The starting design is an antibody Fv modelled against a DUF6950 domain-containing protein, with loops from both its heavy and light chains resting on the target.

Target sequence: MHIADFVAAEAQKPFRWGETDCASTADRWIKDKTGLSPLVRAGLIYRDEYDATAILIERGGFPVIVNRAMKLVGFEKTEAPQIGDVGLILRSGRMCLAIRTETLWFSRDESGLVGAPLDAVWKAWRIQCQ

Starting design: VH: QVQLQESGPGLVKPSETLSLTCTVSGFSVSDYDWHWVRQAPGKGLEWLGVINDALWTYYNTPFTSRLTISVDTSKNQFSLKLSSVTAADTAVYYCAREDELPLDHWGQGTLVTVSS VL: EIVLTQSPDFQSVTPKEKVTITCRASQSVLNFLHWYQQKPDQSPKLLIKHANKLESGIPSRFSGSGSGTDFTLTINSLEAEDAATYYCQQSVSLPWTFGQGTKLEIK

Predicted complex (target, then binder):
């Protein structure tokens, strides 16, 4: 699936913990491109905000979970993200997963769709097709 | 064993640039996130900024226009430059390693005095 | 920015006593709150990570508790070498912030 088609499909969905939050959205894109679900393999599976928070507390926080999950499946960090790559972006000092598009980082949080500027990136991973 | 050692001039003139280097041994500088923290005489700890293992940086708000943190992988070092210093920048400067959020290793600290 | 407020600012204590230091965050930091010890003329040292996990090599008389906004560092049976300044630090949000410090002095 092309990134533009993925974004258009995701843009029609409401926010829902465990299905259409920033982590689930990024993991779905990674699965579409590679057949791998690094965040699900790392045990980031939850049904609501309470469950998600408990996992974060248990596992040492969102950036730690993401970094470990990407290492586990062998995705390499990149200093030059490309379209379709996945990154941790900063919003008000907090981190969220997002997908690199031509002009912005695409994500979703409780406030709705997020289009973060390209310079909001904290870490990025090359998402390679399998 | 991880060891961190700050080095640089102990005296810097006002309006000039404070420049410090942290030499890392025991691990590769490329494998961790690295922080600078300072402490003015008789005061508490002040977080300055971080450079991560992908070379992105984040600086504390008062320092965004004056602070640069960088890495030299060939020397296994990371560095701090703080421009346009005043007497308010007189402090002990610490480099520190982040290991999954807490700062688990700290350098010995180096006093930098800003004076004419 | 998340403000961390410690209490007390200073405390004069007798060896063997139990000492409790508090840290209050201006908003929830979950369990991403860490404690450091700084002895006179030394660099800070990590004591407690993630609210309640003792760092390797730290004596078991140190313990941490709390979550959300209210955290406590406890020293059971204080020793003379524990004379130091103690700092809490949050790592949930950039910029990272430290509490103002709590100085313990031995009588």
């Amino acid at each position: 699936m092309h990134i533009a088609d993925f974004v258009a499909a995701e843009a029609q969905k409401p926010f829902r913990w465990g299905e259409t939050d920033c982590a689930s959205t990024a993991d779905r894109w990674i699965k579409d491109k590679t057949g791998l679900s690094p965040l699900v393999r790392a045990g980031l599976i939850y049904r609501d905000e309470y469950d998600a928070t408990a996992i974060l507390i248990e596992r040492g926080g969102f950036p730690v979970i993401v970094n470990r999950a990407m290492k586990l499946v062998g995705f390499e960090k990149t200093e030059a993200p490309q379209i379709g790559d996945v990154g941790l972006i900063l919003r008000s000092g907090r981190m969220c997963l997002a997908i690199r598009t031509e002009t912005l980082w695409f994500s979703r949080d409780e406030s709705g769709l997020v289009g973060a500027p390209l310079d909001a990136v904290w870490k990025a991973w090359r998402i390679q097709c399998q | 064993q991880v060891q961190l050692q700050e080095s640089g001039p102990g005296l810097v003139k006002p309006s000039e640039t404070l420049s410090l280097t942290c030499t890392v041994s025991g691990f590769s500088v490329s494998d961790y996130d690295w922080h600078w923290v300072r402490q003015a005489p008789g005061k508490g700890l002040e977080w300055l900024g971080v450079i991560n293992d992908a070379l992105w940086t984040y600086y504390n708000t008062p320092f965004t226009s004056r602070l640069t943190i960088s890495v030299d992988t060939s020397k296994n070092q990371f560095s701090l430059k703080l421009s346009s210093v005043t007497a308010a920048d007189t402090a002990v400067y610490y480099c520190a390693r982040e290991d999954e959020l807490p700062l688990d290793h700290w350098g010995q600290g180096t006093l930098v005095t800003v004076s004419s | 920015e998340i403000v961390l407020t410690q209490s007390p600012d200073f405390q004069s204590v007798t060896p063997k006593e139990k000492v409790t230091i508090t840290c209050r965050a201006s908003q929830s930091v979950l369990n991403f709150l860490h404690w450091y010890q700084q002895k006179p003329d030394q660099s800070p040292k990590l004591l407690i990570k993630h609210a309640n996990k003792l760092e390797s090599g730290i004596p078991s008389r140190f313990s941490g508790s709390g979550s959300g906004t209210d955290f406590t560092l406890t020293i059971n049976s204080l020793e003379a070498e524990d004379a130091a300044t103690y700092y809490c630090q949050q790592s949930v949000s950039l910029p990272w912030t430290f509490g103002q410090g709590t100085k313990l002095e031995i009588k």

Every structure here is computed, and every statement about binding is inferred from those structures, with nothing measured. Binder residues carry H: or L: for the heavy or light chain, target residues have no prefix, and numbering runs sequentially along each chain.

The heavy chain gathers around the target strand bearing W122 and K123. H:V50, H:N52, H:W56 and H:Y58 lie against W122, while H:D33 forms a salt bridge with K123, H:D53 with K77 and K123, and H:E100 with R68. In the light chain, CDR-L1 follows a target helix into the G60–G61 loop, and CDR-L3 meets L90, G93 and R94. Each step is compared with the baseline, meaning the best design so far.

We begin with L:S28G in CDR-L1, where the serine only grazes R94. The predicted call is reduced binding. The variant has no reliable pose, so contacts cannot explain the loss, though glycine may make the loop too flexible. Serine stays.

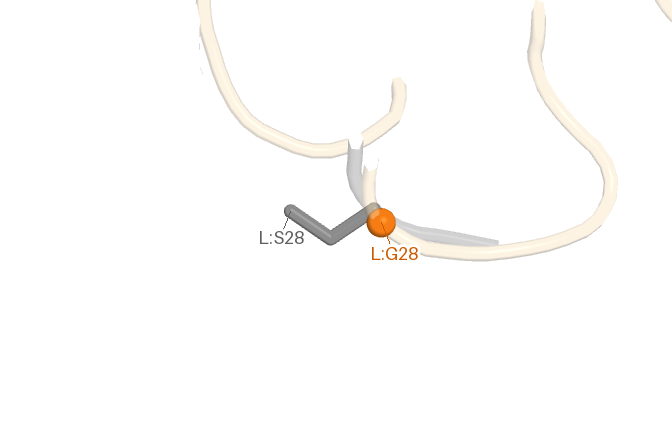
Close-up of L:S28G, with the old side chain gray and the new one orange; target residues, blue in these views, are too distant to appear here. These views use one predicted model apiece and draw its polar contacts as dashes; the text goes by what most predictions agree on, which may be fewer bonds.

H:A54L changes a CDR-H2 alanine that just brushes E79. The variant is predicted to engage the target far more strongly than the baseline does. Leucine lies against the loop residues K77, T78 and E79 and also reaches K123. It probably fills space that alanine leaves empty, since even charged residues offer carbon-rich stems to pack against. H:A54L joins the baseline.

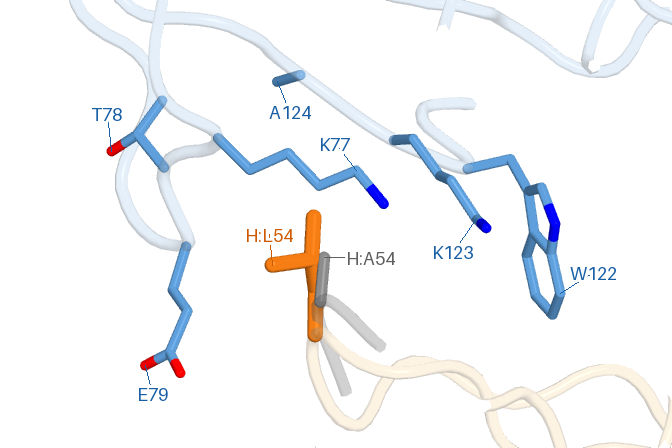
H:A54L with target residues K77, T78, E79, W122, K123 and A124.

L:V92L lengthens a CDR-L3 side chain that rests on R94, in a target strand. The thing to know about this change is that it strengthens the modelled interaction. Leucine has the same partner, so the contacts alone do not explain the gain; it may fit the arginine's stem better. The change is carried forward.

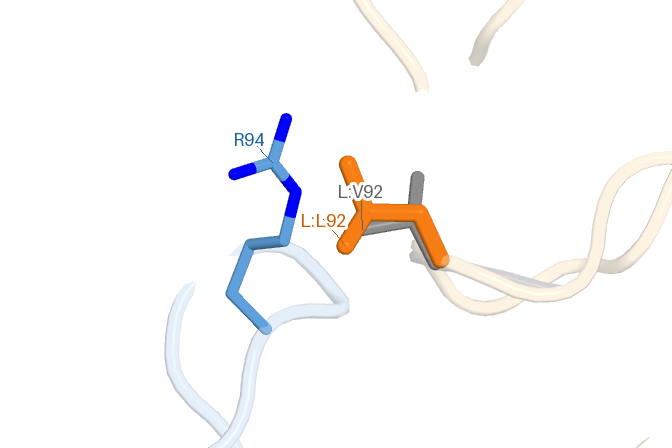
L:V92L beside target residue R94.

H:D53Q puts a neutral amide in place of the CDR-H2 aspartate that pairs with K77 and K123. Frankly, this mutant looks like a large setback in the prediction. No pose can be assigned with confidence. A likely reason is that glutamine can form hydrogen bonds but cannot offset the lysines' positive charge. The baseline keeps aspartate.

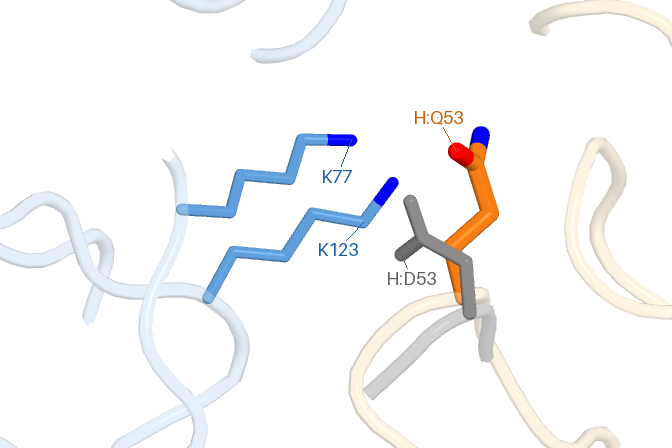
H:D53Q laid onto the baseline's pose, with target residues K77 and K123.

H:N52M replaces the neighbouring asparagine, which hydrogen-bonds to the backbone of W122 and nestles against W122 and K123. Predicted engagement of the target wanes sharply. The binder adopts a different pose, with methionine against V64 and N67. This suggests that the asparagine's backbone bond helps position CDR-H2, and the change is dropped.

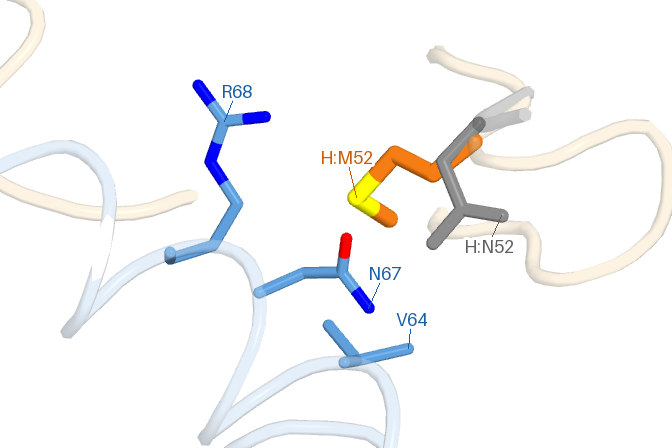
H:N52M with target residues V64, N67 and R68, the baseline binder overlaid on the variant's pose.

H:N52D swaps the same asparagine, with its bond to W122, for an acid of nearly identical shape. As a result, much of the predicted affinity is lost. The pose again differs, and aspartate hydrogen-bonds to N67. Size alone seems insufficient: the asparagine side chain can donate a hydrogen bond, whereas a charged aspartate only accepts. Asparagine remains.

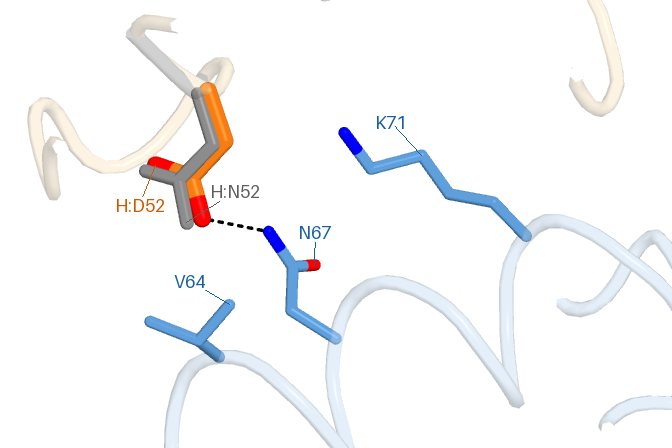
H:N52D with target residues V64, N67 and K71, the baseline binder overlaid on the variant's pose.

Next we look at H:E100L in CDR-H3, where glutamate leans on V64 and forms a salt bridge with R68, both helical residues. The predicted call is greatly reduced binding. Leucine keeps the V64 contact but loses the salt bridge, so hydrophobic packing apparently cannot replace the charge pair. Glutamate is retained.

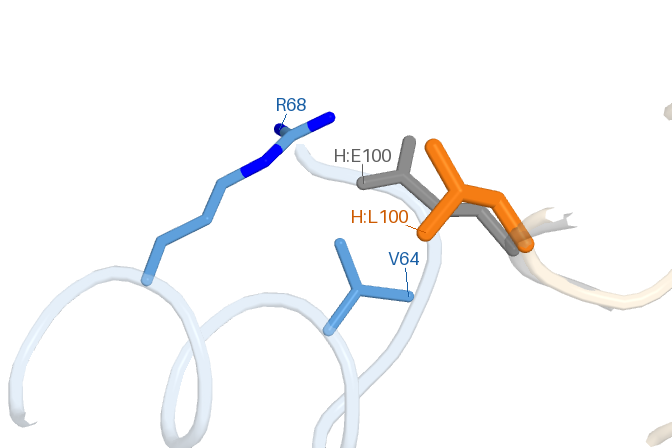
H:E100L with target residues V64 and R68.

L:F32M exchanges a CDR-L1 ring that touches L56, G60 and G61 for a flexible chain. In the model, this variant engages the target more strongly than the baseline does. Methionine keeps G60 and G61 but not L56, and nearby L:L30 loses contact with T53 and I57. Those losses do not explain a gain; perhaps methionine conforms better to the backbone that the glycines leave exposed. L:F32M enters the baseline.

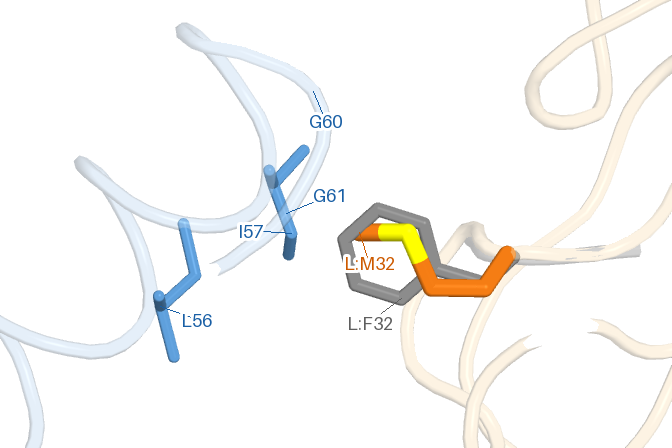
L:F32M with target residues L56, I57, G60 and G61.

L:S93Q extends a CDR-L3 serine that skims S92, G93 and R94. The point to take from this change is that it leaves the predicted strength of binding about the same. Glutamine settles against G93 and R94 and hydrogen-bonds to R94. The cost of shedding water and ordering a longer side chain may cancel that benefit. The baseline keeps serine.

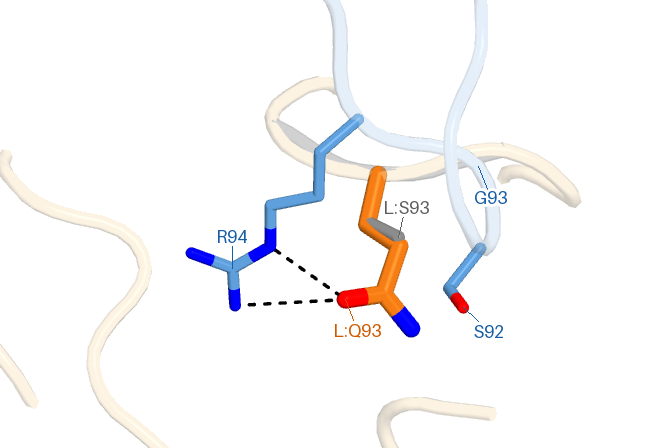
L:S93Q with target residues S92, G93 and R94.

H:D53G removes the side chain that lies against K77 and forms salt bridges with K77 and K123. Honestly, the modelled mutant looks like a long way backward. It yields no dependable pose. Glycine may loosen the loop, but what it shares with glutamine is the missing negative charge, the simpler explanation for both results. Aspartate stays.

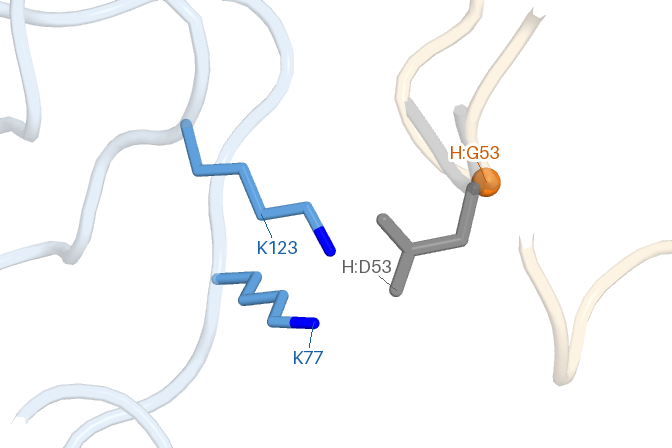
H:D53G laid onto the baseline's pose, with target residues K77 and K123.

L:Q27L alters a CDR-L1 glutamine that hydrogen-bonds to R94 in the starting design but only grazes it in the current baseline. Predicted engagement persists essentially unchanged. Leucine makes no consistent contact with the target, which suggests that this position contributes little. The change is not adopted.

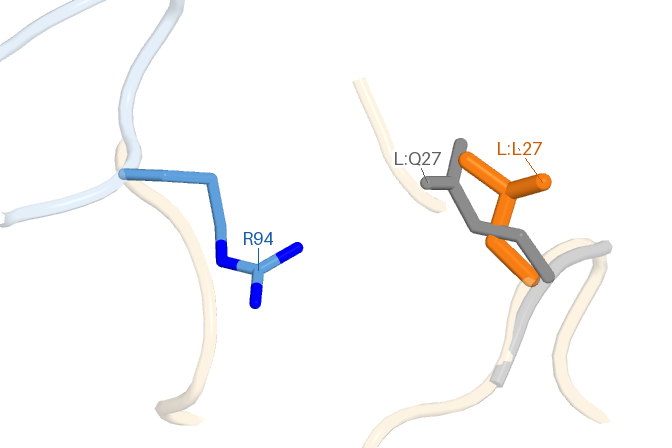
L:Q27L with target residue R94.

L:L30F enlarges a CDR-L1 leucine that now rests on L56. As a result of this change, predicted affinity falls. Phenylalanine spreads along the helix, touching T53, L56 and I57, so the contacts do not account for the decline. The rigid ring may fit awkwardly or disturb its own loop. Leucine is kept.

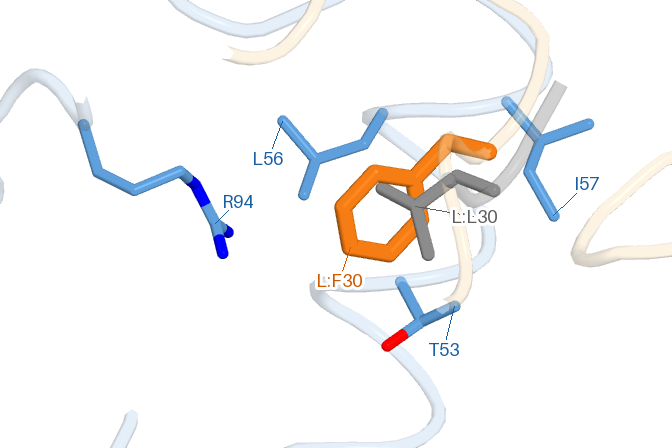
L:L30F with target residues T53, L56, I57 and R94.

Now consider H:N52L, which puts a similarly sized nonpolar residue where asparagine touches K123 and bonds to the W122 backbone. The prediction is much weaker binding, and no trustworthy pose emerges. Like methionine and aspartate, leucine lacks a side-chain hydrogen-bond donor, which supports the idea that the amide anchors this loop. The baseline stands.

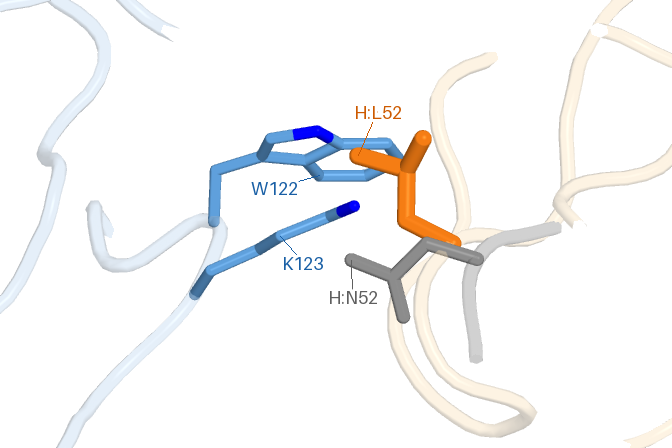
H:N52L laid onto the baseline's pose, with target residues W122 and K123.

L:L92I moves the branch point of the CDR-L3 leucine lying on R94. This variant is expected to engage the target about as strongly as the baseline does. Isoleucine also rests on R94. Both residues are larger than valine, so size may matter more here than branching. Leucine remains.

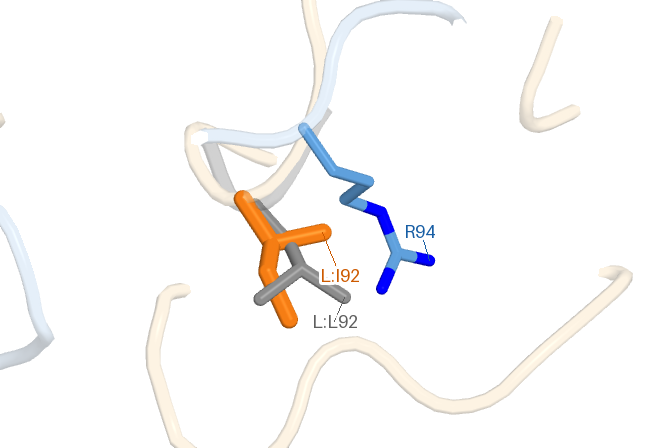
L:L92I beside target residue R94.

The best design of the series is H:A54L + L:V92L + L:F32M. It has a confidently modelled interface and is predicted to bind far better than the start.

Final design: VH: QVQLQESGPGLVKPSETLSLTCTVSGFSVSDYDWHWVRQAPGKGLEWLGVINDLLWTYYNTPFTSRLTISVDTSKNQFSLKLSSVTAADTAVYYCAREDELPLDHWGQGTLVTVSS VL: EIVLTQSPDFQSVTPKEKVTITCRASQSVLNMLHWYQQKPDQSPKLLIKHANKLESGIPSRFSGSGSGTDFTLTINSLEAEDAATYYCQQSLSLPWTFGQGTKLEIK

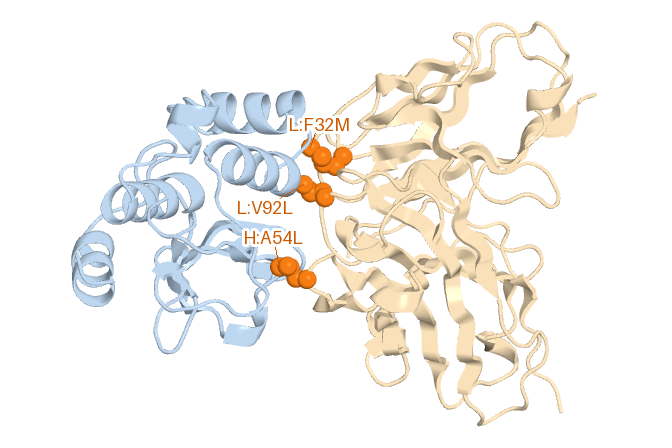
The whole final complex, with the target pale blue, the binder pale orange and the side chains of H:L54, L:M32 and L:L92 as orange spheres.

For this target, the predictions favor specific polar anchors surrounded by well-fitted hydrophobic side chains. The anchors are asparagine at H:52 for the W122 backbone, aspartate at H:53 for K77 and K123, and glutamate at H:100 for R68. Around them, the preferred residues are leucine at H:54 against the K77–E79 loop, leucine or isoleucine at L:92 against R94, and methionine at L:32 over G60 and G61. H:D33, H:V50, H:W56, H:Y58 and L:L94 also line the interface, although no step tests them.

The changes at L:27 and L:93 make little predicted difference. The predictions argue against removing the amide at H:52 or the charge at H:53 or H:100, and less strongly against glycine at L:28 and phenylalanine at L:30. They also caution against judging a side chain simply by how much of the target it touches.